# Shaping a nanobody against a DUF86 protein

The target is a DUF86 domain-containing protein from Gemmatimonadota.

Target sequence: MTSPESEARKALNRLLRAVEKSRREMESLAAAIRHAEGDDFPTDRYDEVADQLDFVTEFVHEEGRRLQNKILQAGGLEPGRVRRSST

Starting nanobody, numbered sequentially along the chain: EVQLVESGGGTVQPGGSLRLSCEVSGTSSIIGRMGWDRQAPGKQRELVATIKYNGGTNYADSVKGRFAISRDKDKNTVYLEMNNLKPEDTAVYYCDVEYWDYATGQLLHSWGQGTQVTVSS

Predicted complex (target, then binder):
């Protein structure tokens, strides 16, 4: 039986993949419009969308952290680092 | 497994400057929040600065106005510009990163081996 945590993690995975694809598609759109518009390219509008996509990426990371902290807290463990990189 | 390579530490006189770098490799995942911790002899490890994927920064009060964190998303590298260094900044500085693991849907956290910063008169 799938837990609510597992469903949330799957949804966060899908959301993050969708944001990554959206970023790539926006880059492709920007390239095409810049080619067609030249100096008239609306840089500010495209930068704003890119910033919004970065905010969604950060949202996924923050929700992942919150979910992990709640699981540790419910299990009687202190919130903390999951893993350390080594050489 | 991710690998973190820290560099830029050293010994300087008070008022001097150093620039720390940390390059992250070994994953195709987006590296999210990056930052720096430090630990001085006999003291607890403390957060120095963080930078979010969207560019938002946060600093410890003791370093505000003197340190600047930045990142290069293309190189998966985080930097710490340290200016007007003081003896109390002497510590081992650790690169500190979070990244998403698509296999488990979990946010993982890793630290480097540390680089020594010594500020001596």

All structures and outcomes here are computational predictions, not measurements.

## CDR3 and the target's helices and tail

The first mutant combines Y102Q and H109D. The binder's Tyr102 lies against target Leu16 and Arg17, with a backbone hydrogen bond to Asn13, while its His109 hydrogen-bonds to Arg81 in the target's tail. Think of the pair as a downgrade to predicted binding. The mutant cannot be placed reliably on the target, so the cause is unclear, and the starting design stays.

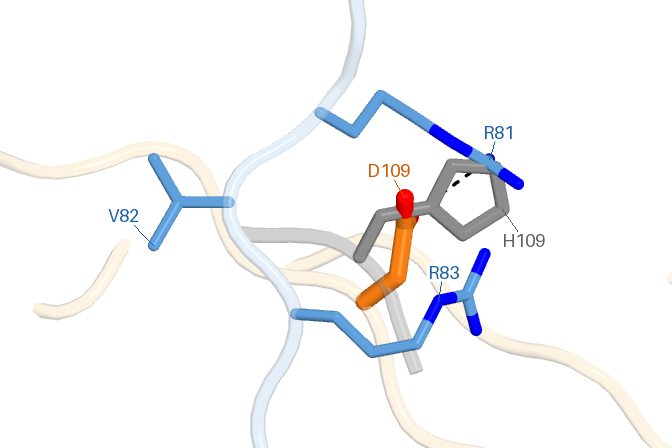
H109D near target Arg81, Val82 and Arg83, with the old side chain gray, the new one orange and target residues blue. The close-ups each come from a single predicted structure, whose polar contacts are dashed; the text counts only contacts that most of the models share.

Next come R33S, Q106W and L108F. The binder's Arg33 sits near the similarly charged target Arg65, Gln106 grazes target Arg9 and Gln68, and Leu108 rests on target Val82. With these introduced, predicted affinity rises, and all three carry forward. Ser33 makes no steady contact, Trp106 covers target Gln68, Ile71 and Leu72, and Phe108 adds target Arg84. Less repulsion and more buried nonpolar surface may both contribute.

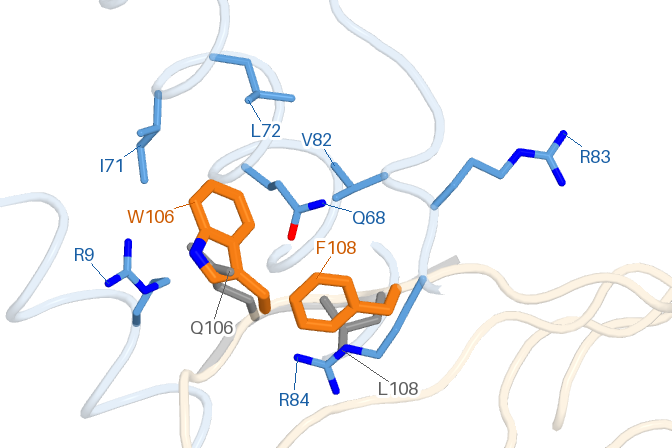
Q106W and L108F with target Gln68, Ile71, Leu72, Val82 and Arg84.

D96Q, W100Y and H109E follow. Asp96 forms salt bridges with target Arg81 and Arg83, and His109 lies along the same tail. Trp100 nestles among target Leu12, Leu16, Val60, His61 and Gly64 and hydrogen-bonds to Asn13. The predicted binding verdict: worse than the best design so far. Glu109 pairs with target Arg81, but Gln96 loses the salt bridges and Tyr100 reaches only target Asn13 and Leu16. Those losses probably outweigh the gain.

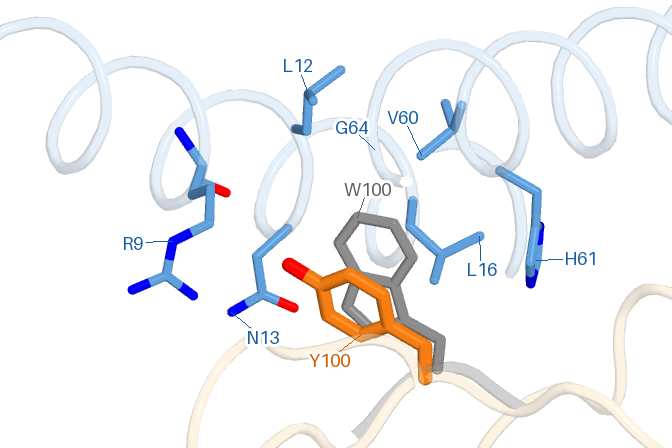
W100Y among target Leu12, Asn13, Leu16, Val60 and His61.

D101Q and W106D change Asp101, which pairs with target Arg84, and Trp106, which covers target Gln68, Ile71 and Leu72. It would seem that they leave predicted affinity far lower. No dependable binding arrangement emerges, but a carboxylate should suit that largely nonpolar patch poorly, and glutamine cannot form a salt bridge.

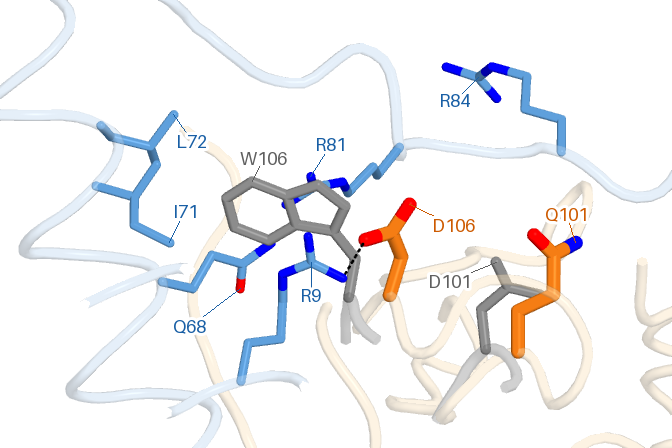
W106D and D101Q with target Gln68, Ile71, Leu72 and Arg84.

## CDR1, CDR2 and the acidic face

The next mutant carries K52A, N54K and D101A. The binder's Lys52 pairs with target Glu62, its Asn54 touches target Asp54, Phe55 and Glu58, and its Asp101 pairs with target Arg84. Think of this set as a step down in modelled binding. Lys54 finds a salt bridge to target Asp51, but that apparently fails to compensate for those the alanines give up.

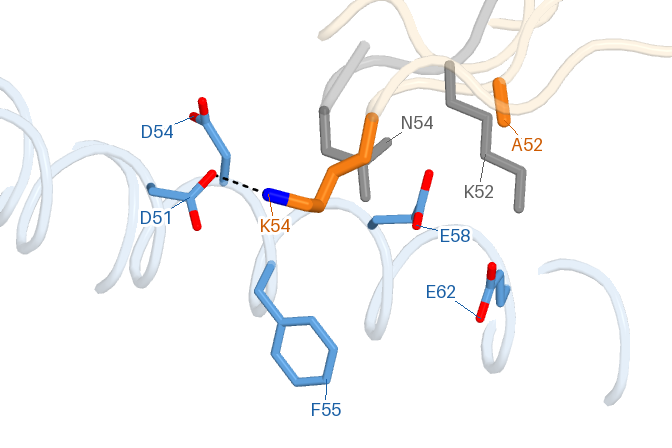
N54K and K52A with target Asp51, Asp54, Phe55, Glu58 and Glu62.

I30V and F108L trim Ile30, which touches target Leu16 and Glu20, and Phe108, which touches target Val82 and Arg84. With both introduced, computed affinity holds steady, and neither is kept. The smaller side chains reach the same partners, suggesting that the ring at 108 was not the main source of the earlier gain.

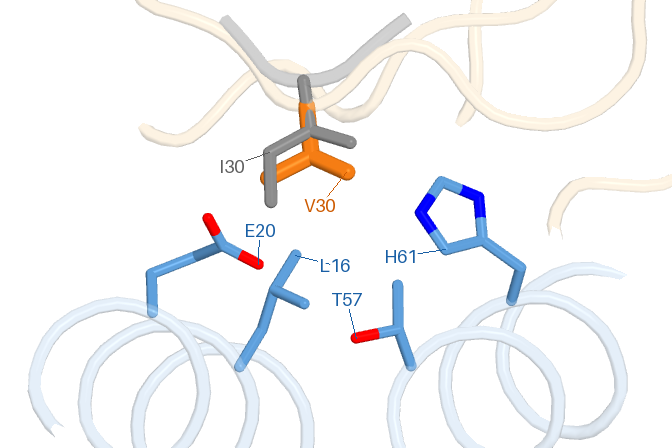
I30V beside target Leu16 and Glu20.

G32I, Y53K and E98R arrive together. Gly32 skims target His61, while Tyr53 lies against target Arg23, Asp54 and Thr57. Glu98 hydrogen-bonds to target His61 and pairs with Arg65. The verdict on predicted binding: much worse. The complex is too uncertain to read contacts from, though an arginine facing target Arg65 plausibly turns attraction into repulsion.

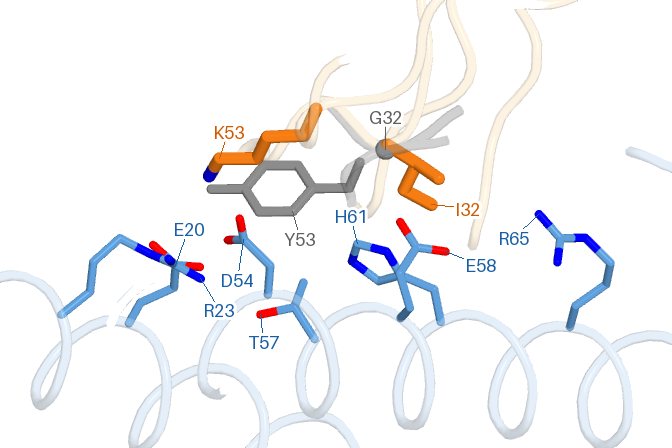
Y53K and G32I with target Arg23, Asp54, Thr57 and His61.

Another mutant joins I30K, K52R and W100V. Ile30 touches target Leu16 and Glu20, Lys52 pairs with target Glu62, and Trp100 spans the target patch around Leu16 and Val60. These appear to leave modelled affinity lower. Lys30 approaches the positive target Arg23, Arg52 loses the salt bridge, and Val100 retains only target Leu16. Repulsion and lost packing are both reasonable explanations.

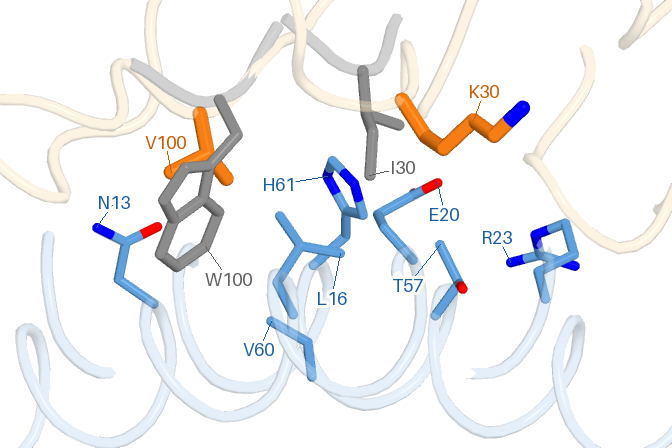
W100V and I30K with target Asn13, Leu16, Glu20, Arg23 and Val60.

G32W, Y53F and Y99N alter Gly32, at the edge of target His61, Tyr53, against target Arg23, Asp54 and Thr57, and Tyr99, which brushes target Arg84. Think of them as a predicted downgrade. Trp32 gains contact with target Thr57, Glu58 and His61, but Phe53 loses target Arg23 and a backbone hydrogen bond to Glu58, and Asn99 has no stable partner. The losses could be masking useful packing at 32.

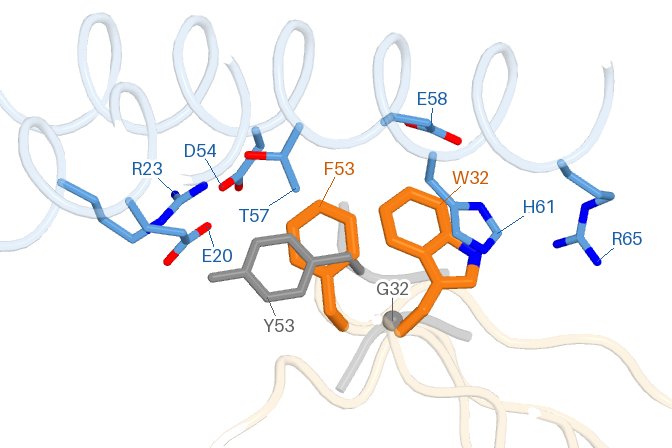
Y53F and G32W with target Arg23, Asp54, Thr57, Glu58 and His61.

I30V and K52R return, now with G105F. Ile30 meets target Leu16 and Glu20, Lys52 pairs with target Glu62, and Gly105 just reaches target Arg9 and Asn13. With these in place, expected affinity is about the same, and the best design so far stands. Arg52 pairs with target Glu58 instead, Val30 loses target Leu16, and Phe105 lies on target Arg9, Lys10 and Asn13. The binder's Trp100 and Tyr102 shed contacts, so gains and losses may cancel.

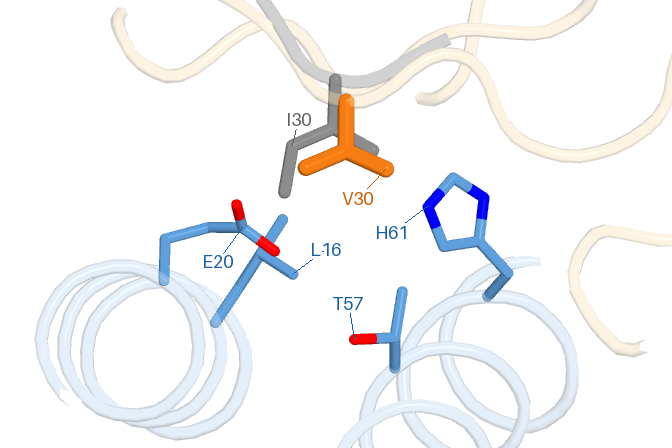
I30V with target Leu16, Glu20, Thr57 and His61.

## Around target His61, Arg65 and the tail

E98Y, D101Q and L107V come next. Glu98 and Asp101 form salt bridges with target Arg65 and Arg84 respectively, and Leu107 sits over target His61, Gly64 and Arg65. The computed binding verdict: worsened. Tyr98 still hydrogen-bonds to target Arg65, but both salt bridges vanish, and Val107 no longer reaches target His61 or Gly64. Neutral side chains seem to be poor replacements for acids beside these arginines.

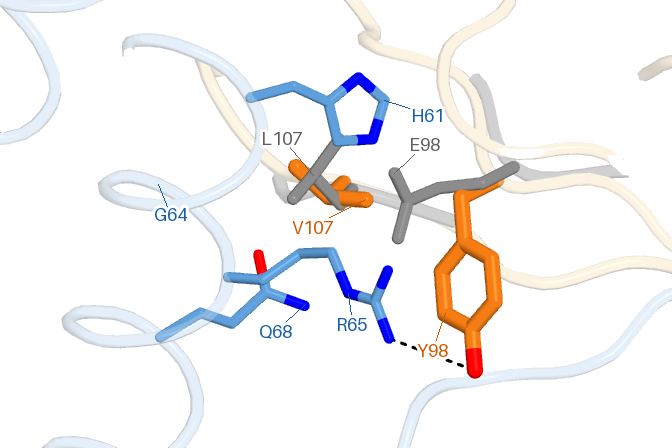
L107V and E98Y with target His61, Gly64, Arg65 and Gln68.

Y53M, L107I and H109M replace Tyr53, by target Arg23, Asp54 and Thr57, Leu107, over target His61, Gly64 and Arg65, and His109, whose backbone bonds to target Val82 and Arg84. It would seem that they leave predicted affinity where it was, and they are set aside. Met53 settles on target Thr57, Glu58 and His61, Ile107 keeps target Gly64 and Arg65, and Met109 only grazes the tail. The contacts do not explain why that loosening is tolerated.

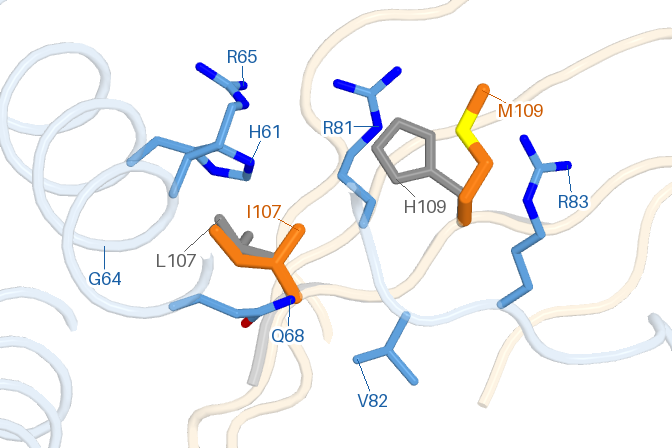
L107I and H109M with target Gly64, Arg65, Gln68, Arg81 and Val82.

G105P and F108W change Gly105, lightly touching target Arg9 and Asn13, and Phe108, resting on target Val82 and Arg84. Think of this pair as a loss for computed binding. Pro105 gains a backbone hydrogen bond to target Arg9 and Trp108 keeps the same partners, but Glu98 loses its bond to target His61 and Trp100 slips off target Val60. A stiffer or bulkier loop may displace its neighbors.

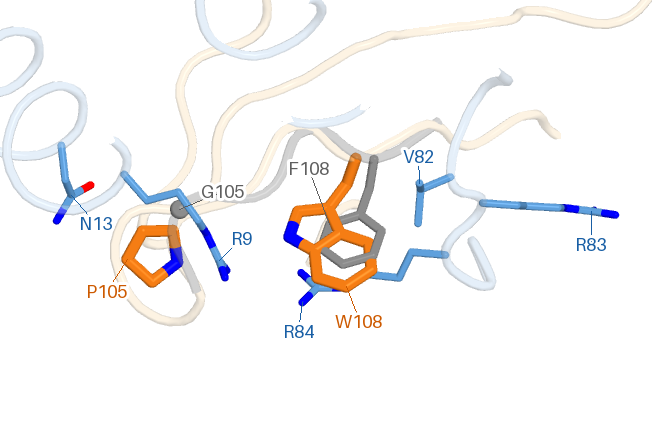
F108W and G105P with target Arg9, Asn13, Val82 and Arg84.

W100Q and D101E now accompany F108W. Trp100 fills the target patch around Leu12, Leu16 and Val60, while Asp101 and Phe108 both meet target Arg84. With the three introduced, predicted affinity falls. Glu101 preserves the salt bridge and Trp108 adds target Arg83, but Gln100 touches only target Leu16 and His61. Losing the large ring at 100 is a likely cause, though Trp108 may share the blame.

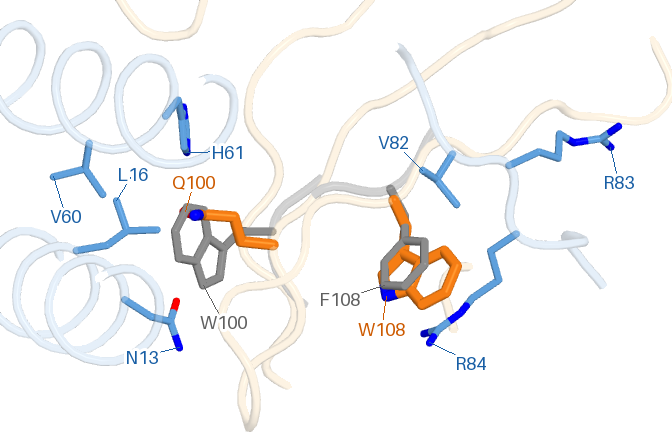
W100Q and F108W with target Leu16, Val60, His61, Val82 and Arg84.

## The surface around target Leu16

G32F and Y102F act on Gly32, scarcely in reach of target His61, and Tyr102, which lies on target Leu16 and Arg17. The predicted binding verdict: improved, making this the best design so far. Phe32 rests against target Thr57 and His61, while Phe102 keeps its packing and adds a backbone hydrogen bond to target Arg17. Filling the space beside the former glycine plausibly helps, although neither substitution is tested alone.

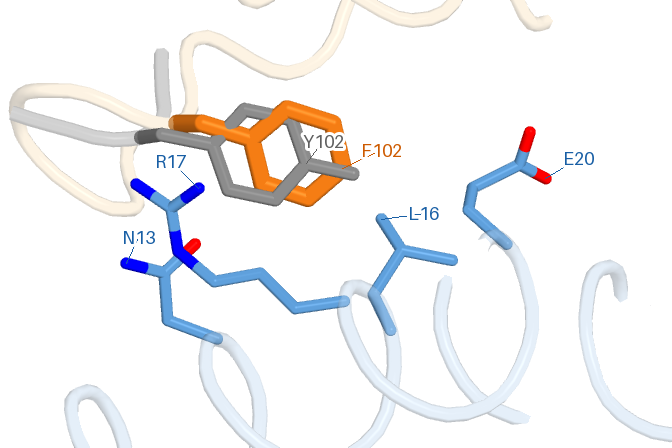
Y102F with target Asn13, Leu16, Arg17 and Glu20.

On that background come I30L, N54G and L107I. Here Ile30 touches target Glu20, the binder's Asn54 has a backbone hydrogen bond to target Glu58, and Leu107 lies over target His61 and Arg65. These seem to leave modelled affinity higher, and all are kept. Leu30 adds target Leu16, Gly54 retains the backbone bond, and Ile107 shifts to target Gly64 and Arg65. Phe32 now also reaches target Leu16 and Val60, suggesting a snugger nonpolar cluster.

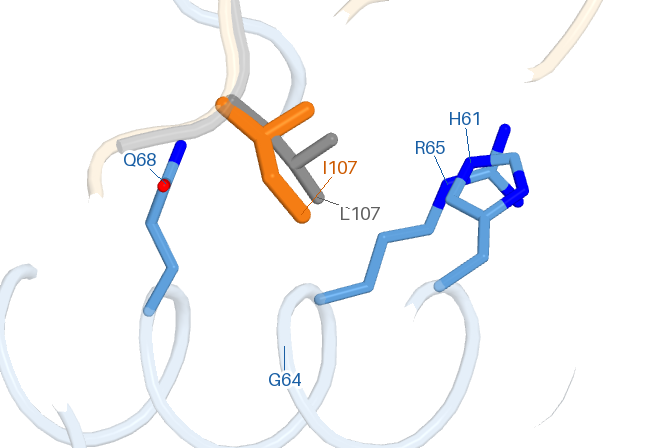
L107I with target His61, Gly64, Arg65 and Gln68.

D101Y, F102I and T104S replace Asp101, paired with target Arg84, Phe102, on target Leu16 and Arg17, and Thr104, which skims target Arg9. Think of them as a large downgrade to predicted binding. Tyr101 holds no steady contact, Ile102 loses target Leu16, and Ser104 changes little. The missing salt bridge and aromatic packing are the likeliest causes.

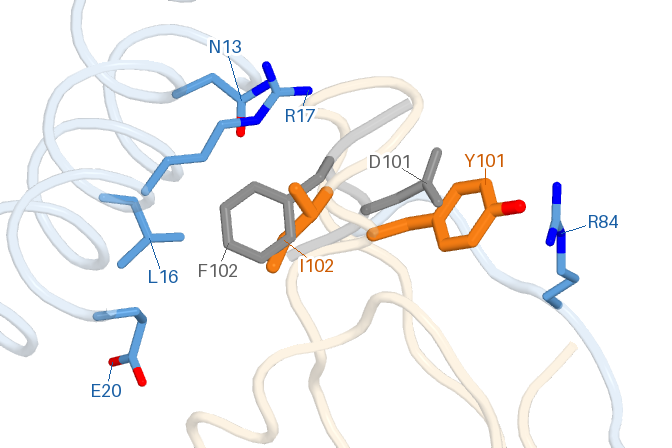
F102I and D101Y with target Asn13, Leu16, Arg17 and Arg84.

W100R and D101S change Trp100, set among target Leu12, Asn13, Leu16 and Val60, and Asp101, the partner of target Arg84. With both introduced, computed affinity falls sharply. The binder has no trustworthy placement, but putting a charge in a mostly nonpolar patch while removing a salt bridge is probably costly.

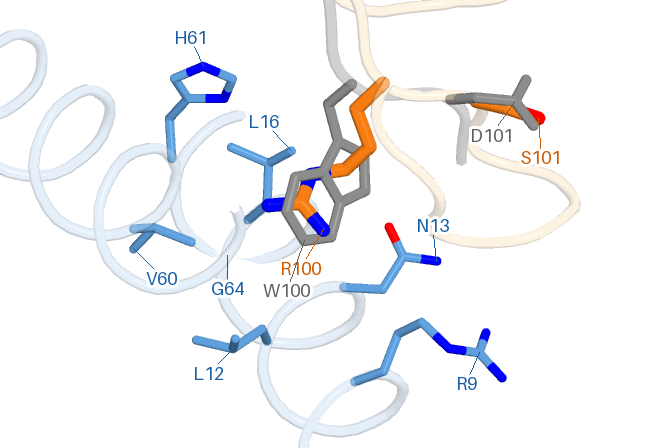
W100R and D101S with target Leu12, Asn13, Leu16 and Val60.

## The whole interface

The best design overall carries I30L, G32F, R33S, N54G, Y102F, Q106W, L107I and L108F. It is predicted to bind far better than the start, with a confidently modelled interface.

Final sequence: EVQLVESGGGTVQPGGSLRLSCEVSGTSSLIFSMGWDRQAPGKQRELVATIKYGGGTNYADSVKGRFAISRDKDKNTVYLEMNNLKPEDTAVYYCDVEYWDFATGWIFHSWGQGTQVTVSS

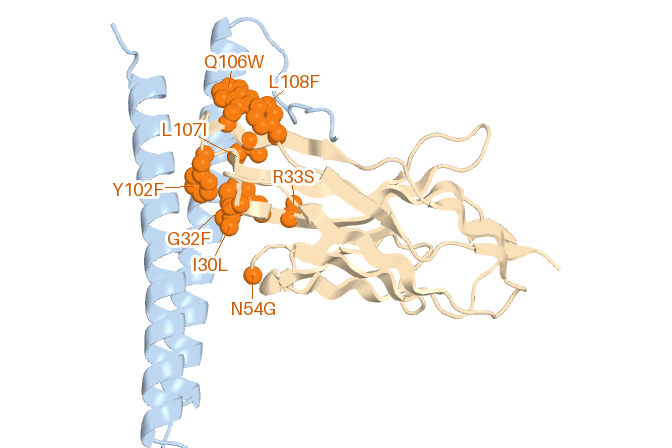
The final complex, with the target pale blue, the binder pale orange and side chains that differ from the start as orange spheres.

Because substitutions always come in groups, the role of each position is an inference. On the target's helices, the predictions favor large nonpolar binder side chains: Trp100 against target Leu12, Leu16 and Val60, Trp106 against target Ile71 and Leu72, and phenylalanines at 32 and 102 around target Leu16. Aliphatic residues suit binder positions 30 and 107.

Against target Arg65, Arg81 and Arg84, they favor the binder's acidic Glu98 and Asp101. Leucine or phenylalanine serves at binder position 108, and methionine appears tolerated at 53 and 109.

The predictions disfavor mutants that replace Trp100, put an acid at 106 or tryptophan at 108, remove the acids at 98 and 101, or bring positive charge near target Arg23 or Arg65.